# Designing a minibinder against relaxosome protein TraY

The starting design was a 73-residue helical minibinder that sat against a largely helical surface of the relaxosome protein TraY from Betaproteobacteria.

Target sequence: MKDTASLSLTLDKLLIKRARVAAAKIGAPLNTVVSQQLQAFLDSFEQSEALGNQNFTILAEFSIGVRSANDAMKALSIRSPAELNRLLAVAKLPKPTVSEYEISRMVEALKTLSSGSET

Starting binder: SDPIERWVRRTFRRLREEEGFTMADFAELIEEVARAIEREGEDSPPARALARRLRRAFRRFAPAWTAEHGGLD

Folding the sequences together gives this model.
Amino acid sequence: MKDTASLSLTLDKLLIKRARVAAAKIGAPLNTVVSQQLQAFLDSFEQSEALGNQNFTILAEFSIGVRSANDAMKALSIRSPAELNRLLAVAKLPKPTVSEYEISRMVEALKTLSSGSET
Amino acid sequence: SDPIERWVRRTFRRLREEEGFTMADFAELIEEVARAIEREGEDSPPARALARRLRRAFRRFAPAWTAEHGGLD
Repeated sequence: MKDTASLSLTLDKLLIKRARVAAAKIGAPLNTVVSQQLQAFLDSFEQSEALGNQNFTILAEFSIGVRSANDAMKALSIRSPAELNRLLAVAKLPKPTVSEYEISRMVEALKTLSSGSET
Repeated sequence: SDPIERWVRRTFRRLREEEGFTMADFAELIEEVARAIEREGEDSPPARALARRLRRAFRRFAPAWTAEHGGLD
């Protein structure tokens, strides 16, 4: 079963000459060397995209409040909240909001402090 | 020292260190809390006074930011 196809490329003449010499030195057909190098490039490219997608997912989870700042920093291998916020900005993701519950707790704390300070 | 201003300082330190808040983020939160004070107190004079005290405490805490950005009113 034939799983190959032809590809026609126009490349720098010196590059082609160097590639033919190298293939001969390692004892491999030029097509084999080129195919292996294209595969290596694609593996590296796809791994880089997958890692970028993982990082975006971690940032998105932090942005909507499902993942804490500490958990996000651990998963991203970063050490500071400032770097986390920089990554959010680069990813164009909003910072997590303070919940209505936390705001209510702040209001109650301030009311208590106000009453105590009036004495 | 003003206990409201001390609360502002402690709260910013915590949020900056734990949640990565900038001063701009914190200024927005302070205004949101001040408005929540006013809403809960139905804009009564005591609620308005506490909200003003909170906004003033923030301005004292961050005078350089306030001068540059107009601050909370």

Every structure and binding effect described here was computed, not measured.

The binder's first helix laid Ile4 and Trp7 on a hydrophobic patch formed by target Met106, Leu110 and Leu113. Phe21 in the following loop and Leu29, Val33 and Ile37 in the second helix covered target Val98, Met106 and Val107. From the third helix, Leu50 and Leu54 reached target Lys111 and Leu110. Binder Asp25 and Glu40 formed salt bridges with target Lys95 and Lys111, respectively.

## Trial 1: Glu17→Pro and Leu50→Glu

The Glu17→Pro and Leu50→Glu substitutions reduced predicted affinity for the target. Leu50 had packed against target Lys111, whereas glutamate only grazed that area, and binder Arg53 lost its hydrogen bond to target Ser117. Position 17 had no steady contact in either form, but proline may have disturbed the first helix. Either change could have been responsible.

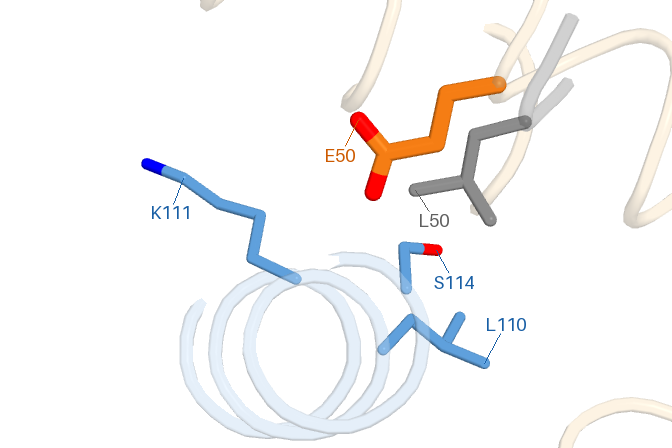
Leu50→Glu near target Leu110, Lys111 and Ser114, with the old side chain in gray, the new one in orange and target residues in blue. Each close-up shows one of several predicted models, with close polar atoms joined by dashes; a bond that most other predictions lack is treated as absent in the text.

## Trial 2: Leu29→Lys and Glu40→Asp

With Leu29→Lys and Glu40→Asp, the binder was predicted to underperform the running best. Lys29 kept leucine's contact with target Val98 but lost Met106, while Asp40 preserved the salt bridge to target Lys111. Placing a charge on the hydrophobic face was therefore the likelier cost.

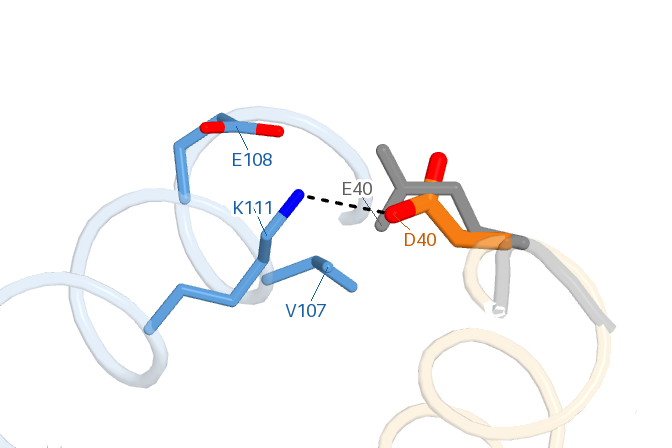
Glu40→Asp beside target Val107, Glu108 and Lys111, with the old binder laid onto the new pose.

## Trial 3: Ile4→Val, Glu17→Leu and Ile37→Trp

Comparing Ile4→Val, Glu17→Leu and Ile37→Trp with the running best gave the predicted advantage to the running best. Trp37 extended beyond target Val107 to Leu110 and Lys111, but binder Leu50 lost its packing on that lysine. The shorter Val4 hardly reached target Leu110, and Leu17 only brushed target Asn70. The large ring may have competed with its neighbour for the same surface.

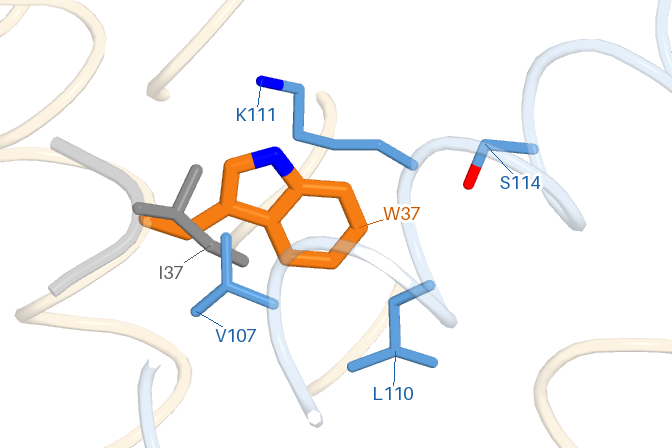
Ile37→Trp with target Val107, Leu110, Lys111 and Ser114.

## Trial 4: Phe21→Ile, Glu40→Tyr and Leu50→Glu

With Phe21→Ile, Glu40→Tyr and Leu50→Glu on the binder, computed binding fell far below the running best. The original residues had packed on target Val98 and held target Lys111 through both charge and packing. The variant could not be placed reliably, so its contacts could not show which change mattered most.

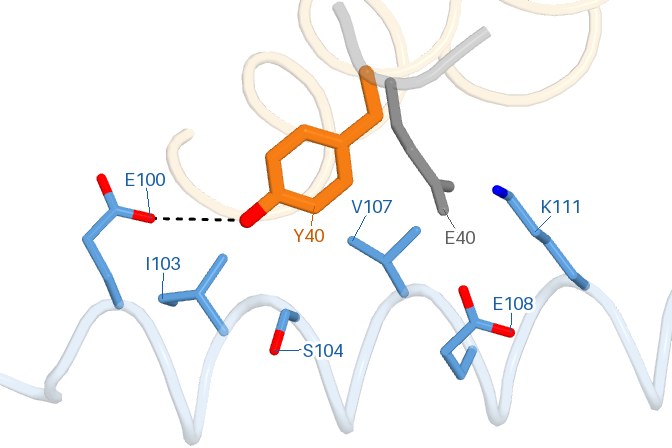
Glu40→Tyr with target residues including Val107, Glu108 and Lys111.

## Trial 5: Asp25→Trp

In comparison to the running best, the binder carrying Asp25→Trp showed about the same predicted affinity. It traded the salt bridge with target Lys95 for packing against target Asn85, Leu88, Lys95 and Pro96. The two kinds of interaction may have roughly balanced, and Asp25 stayed.

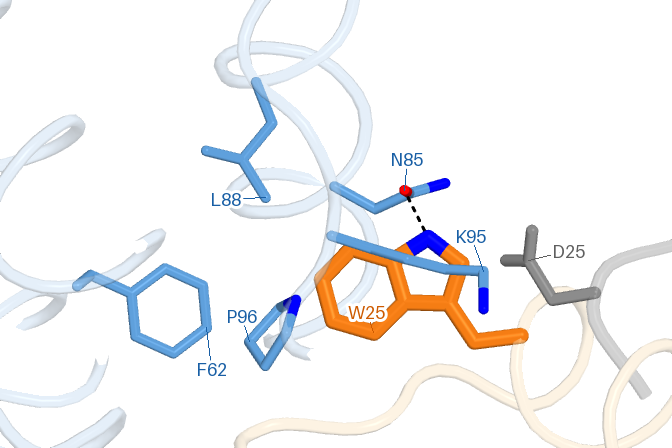
Asp25→Trp among target Asn85, Leu88, Lys95 and Pro96.

## Trial 6: Thr22→Lys and Leu54→Lys

The Thr22→Lys and Leu54→Lys substitutions sharply reduced predicted affinity, leaving no dependable pose. Leu54 had rested on target Leu110, where burying a charge would be costly. Thr22 had lain just within reach of target Lys95, which could repel another lysine. Neither explanation was tested alone.

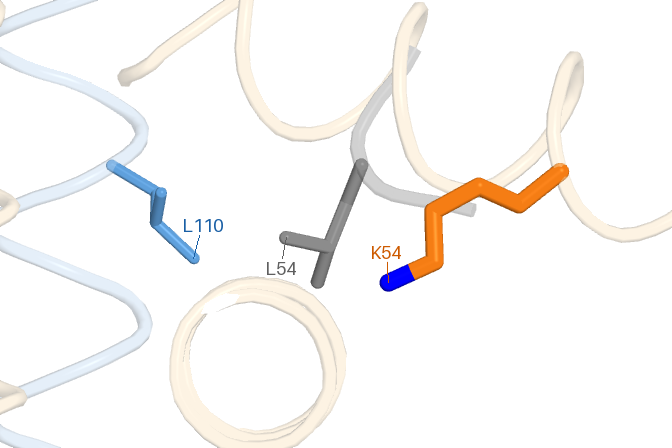
Leu54→Lys beside target Leu110, with the variant laid onto the earlier design's pose.

## Trial 7: Glu32→Asn and Glu40→Asp

With Glu32→Asn and Glu40→Asp, the binder was predicted to perform like the running best. Asn32 gave up the contact with target Ile103, while Asp40 still paired with target Lys111. Neither change was kept, but the apparent tolerance for aspartate pointed further to Lys29 as the liability in trial 2.

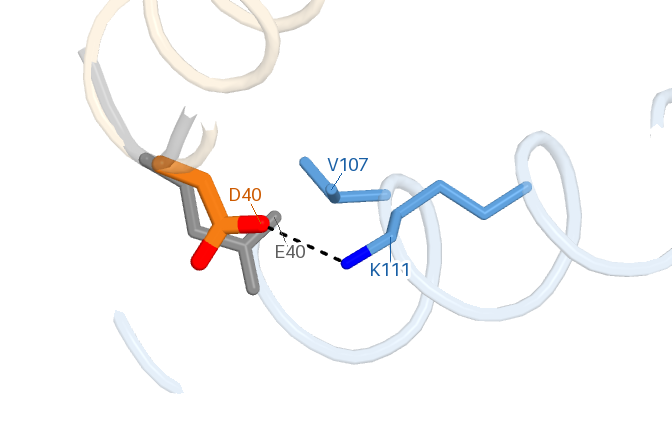
Glu40→Asp near target Val107 and Lys111, with the old binder superimposed on the new pose.

## Trial 8: Gly20→Ala

Gly20→Ala against the running best was a tie in modelled binding. The loop glycine had only skimmed the target, whereas alanine packed on target Pro81 and made a backbone hydrogen bond to Asn85. These added contacts brought no clear benefit, and glycine remained.

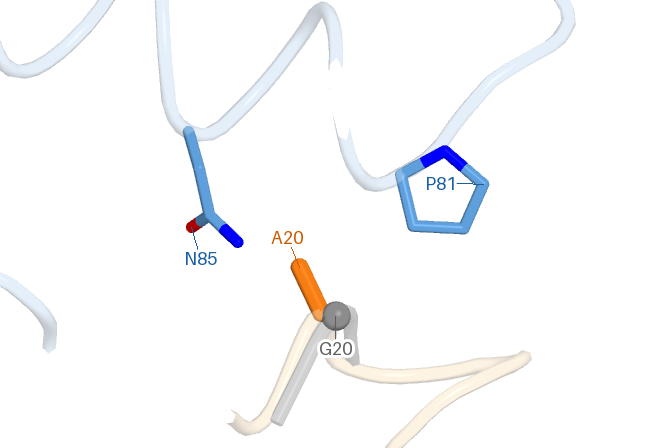
Gly20→Ala next to target Pro81 and Asn85.

## Trial 9: Glu17→Lys, Glu18→Arg and Glu19→Arg

With Glu17→Lys, Glu18→Arg and Glu19→Arg on the binder, predicted binding rose, and this variant became the running best. The three glutamates at the end of the first helix had made little contact. Arg19 now packed on target Pro96, hydrogen-bonded to the backbone of Thr97 and formed a salt bridge with Glu102, a role suited to its long, positively charged side chain. Lys17 made backbone-to-backbone hydrogen bonds with target Ala69 and Asn70, while Arg18 remained peripheral. This trial alone could not divide the credit.

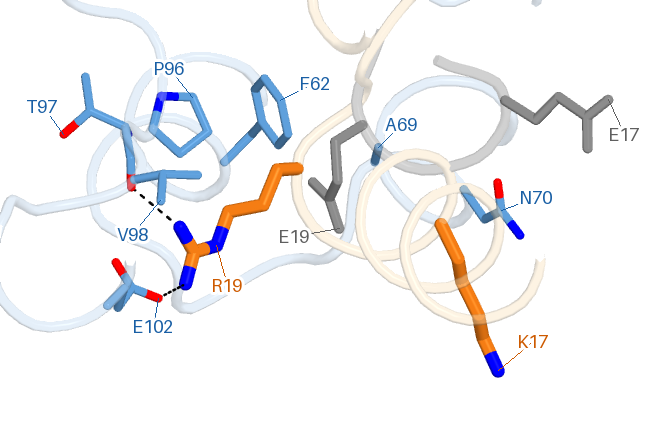
Glu19→Arg and Glu17→Lys with target Ala69, Asn70, Pro96, Thr97 and Glu102.

## Trial 10: Trp7→Phe

Relative to the running best, the binder carrying Trp7→Phe showed a large loss of predicted affinity. Trp7 had spanned target Met106, Leu110 and Leu113, and without it no convincing pose emerged. An aromatic ring alone was evidently insufficient, probably because this patch needed the broader indole.

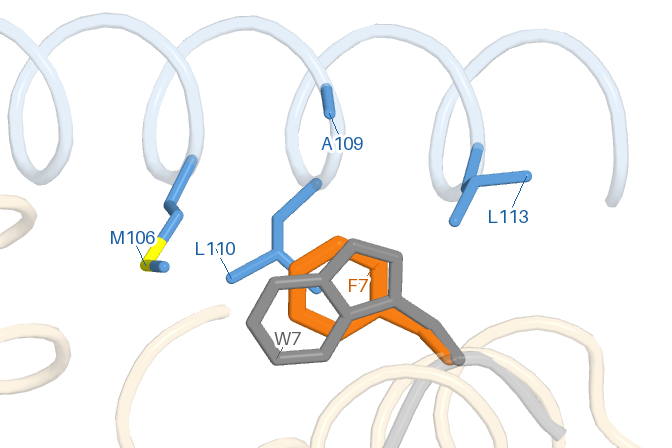
Trp7→Phe by target Met106, Ala109, Leu110 and Leu113, with the variant placed on the earlier design's pose.

## Trial 11: Lys17→Met and Arg18→Tyr

The Lys17→Met and Arg18→Tyr substitutions were about neutral for predicted affinity and were not kept. Met17 retained the backbone hydrogen bonds and added packing on target Asn70. Tyr18 leaned on target Ser68 and bonded through its backbone to Ala69. As in trial 8, closer contact did not yield a better design.

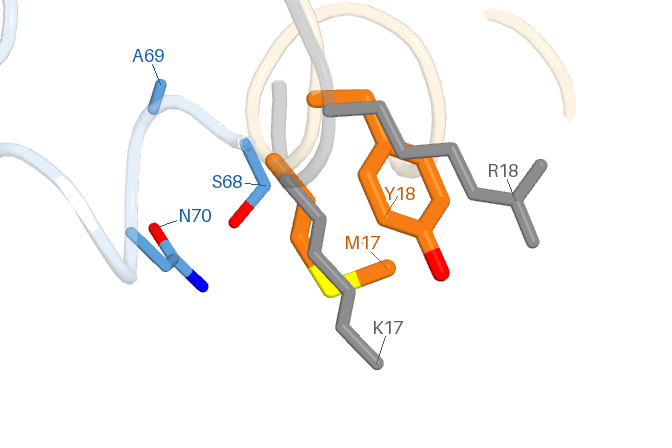
Lys17→Met and Arg18→Tyr alongside target Ser68, Ala69 and Asn70.

## Trial 12: Lys17→Glu and Arg18→Glu

With Lys17→Glu and Arg18→Glu, the binder was predicted to outperform the running best, and replaced it. Glu17 kept the backbone bonds to target Ala69 and Asn70 and packed on Asn70, while Glu18 gained a backbone bond to target Ala69. Trial 11 had made similar contacts, so the benefit may instead have involved charge.

Both changes restored starting residues, leaving Glu19→Arg as the only difference from the start. That isolated Arg19 as a favorable change.

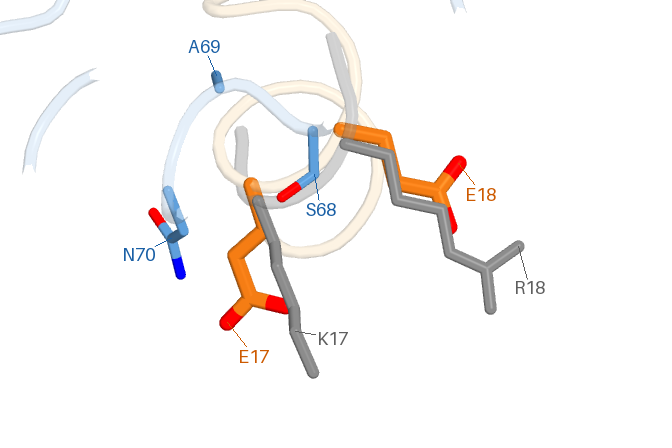
Lys17→Glu and Arg18→Glu alongside target Ser68, Ala69 and Asn70.

## Trial 13: Asp25→Tyr and Glu32→Ile

Asp25→Tyr with Glu32→Ile came out level with the running best in computed binding, and neither was adopted. Tyr25 lost the salt bridge to target Lys95, and Ile32 made only glancing contact with target Ile103. New packing by binder Ile4 on target Leu113 and binder Leu50 on target Ser114 may have compensated.

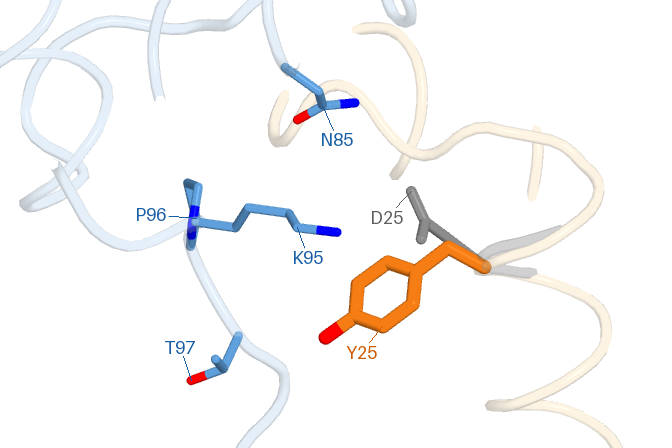
Asp25→Tyr near target Asn85, Lys95, Pro96 and Thr97.

## Trial 14: Thr22→Val

With Thr22→Val on the binder, predicted binding went up, and the change was carried forward. Threonine had scarcely met target Asn85, whereas valine packed against target Pro81 and Ala82. Replacing a hydroxyl with a methyl group preserved the branched shape and probably gave the loop a better match to this small nonpolar patch.

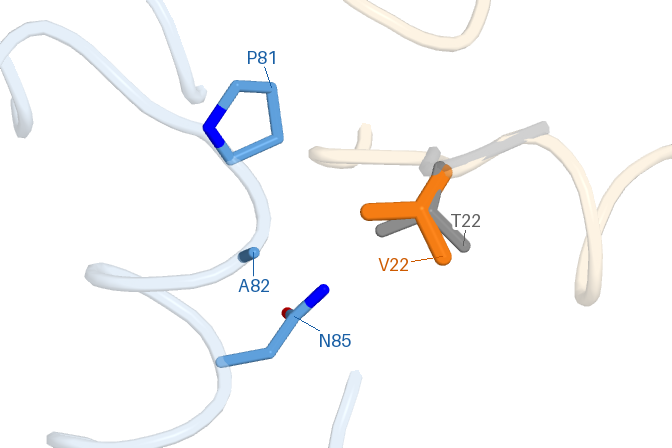
Thr22→Val with target Pro81, Ala82 and Asn85.

## Trial 15: Glu17→Thr and Glu18→Tyr

In comparison to the running best, the binder carrying Glu17→Thr and Glu18→Tyr lost predicted affinity. The backbone bonds to target Ala69 and Asn70 persisted, and Tyr18 added packing on target Ser68, so the contacts did not explain the result. Loss of negative charge or threonine's low helix propensity may have contributed.

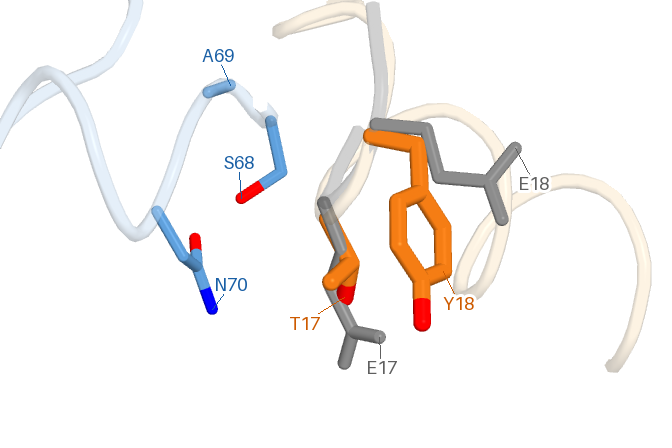
Glu17→Thr and Glu18→Tyr beside target Ser68, Ala69 and Asn70.

## Trial 16: Arg16→Tyr and Glu18→Leu

The Arg16→Tyr and Glu18→Leu substitutions greatly reduced predicted affinity, and the binder shifted on the target. Arg16 had packed on target Pro81, but Tyr16 lay against target Val98 and Met106. Binder positions 17 and 18 both lost their backbone bonds to target Ala69, and binder Leu29 left target Ile103. The tyrosine may have favored a placement at odds with the rest of the interface, although it was not tested alone.

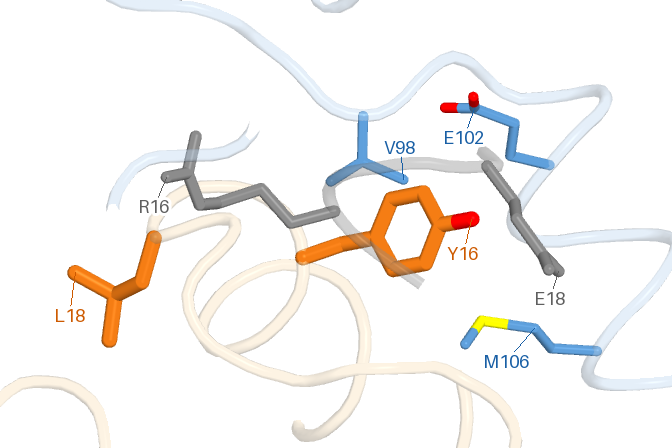
Arg16→Tyr and Glu18→Leu with target Val98, Glu102 and Met106, the old binder laid onto the new pose.

## Trial 17: Gly20→Tyr

Setting Gly20→Tyr against the running best gave the running best a large predicted advantage. Tyrosine packed on target Pro81, Leu84 and Asn85, but glycine's backbone bond to Asn85 disappeared. Binder Arg16 and Val22 both came off target Pro81, and binder Glu17 lost its bond to target Asn70. Since alanine had been tolerated in an earlier design, the ring's bulk probably crowded out its neighbours.

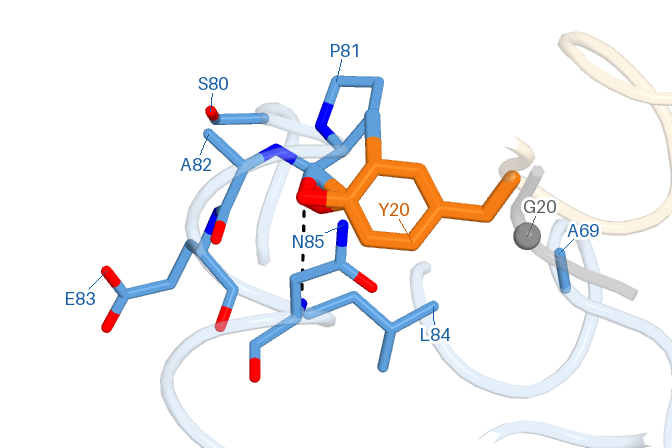
Gly20→Tyr among target residues including Pro81, Leu84 and Asn85.

## Trial 18: Phe21→Ala, Ile37→Phe and Arg53→Ser

With Phe21→Ala, Ile37→Phe and Arg53→Ser on the binder, modelled binding dropped steeply. Ala21 no longer reached target Val98, and neighbouring binder Val22 lost target Pro81. Phe37 added contact with target Leu110, while Ser53 gave up only a faint touch on target Ser114. Removing the Phe21 ring was a plausible main cause, consistent with trial 4, though neither trial isolated it.

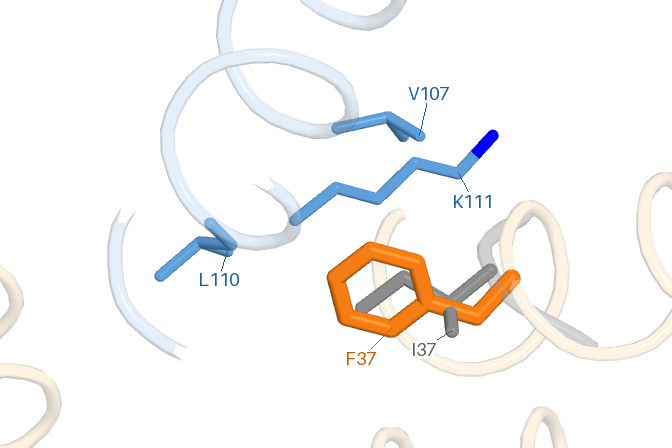
Ile37→Phe near target Val107, Leu110 and Lys111.

## The final design

The best design came from trial 14 and differed from the start by Glu19→Arg and Thr22→Val. It was predicted to bind far better than the starting design, with a confidently modelled interface.

Final binder: SDPIERWVRRTFRRLREERGFVMADFAELIEEVARAIEREGEDSPPARALARRLRRAFRRFAPAWTAEHGGLD

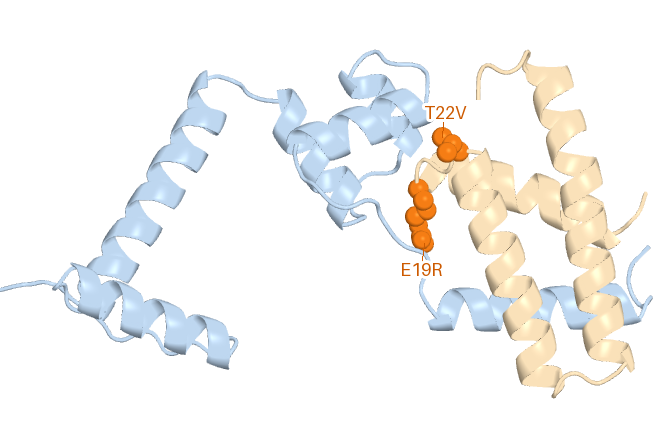
The final complex, with the target in pale blue, the binder in pale orange and the changed side chains, Arg19 and Val22, as orange spheres.

## What TraY wants from a binder

The predictions favored a hydrophobic face over target Val98, Met106, Val107, Leu110 and Leu113. Binder Trp7 had the clearest support, since even phenylalanine could not replace it. Ile4, Phe21, Leu29, Ile37, Leu50 and Leu54 were supported only by combined changes, and Val33 was never varied.

Around that face, the predictions favored arginine at binder position 19 to reach target Thr97 and Glu102, a small residue at 20, and valine at 22 against target Pro81 and Ala82. Binder positions 17 and 18 bonded through their backbones and did best as glutamates. An acid at 40 maintained the pairing with target Lys111, while binder positions 25 and 32 were permissive.

Variants with charges on the hydrophobic face, a smaller residue at 7 or 21, or a bulky ring at 16, 20 or 37 were disfavored, although only positions 7 and 20 were tested singly. Extra contacts were a poor guide by themselves, especially when neighbouring residues lost theirs.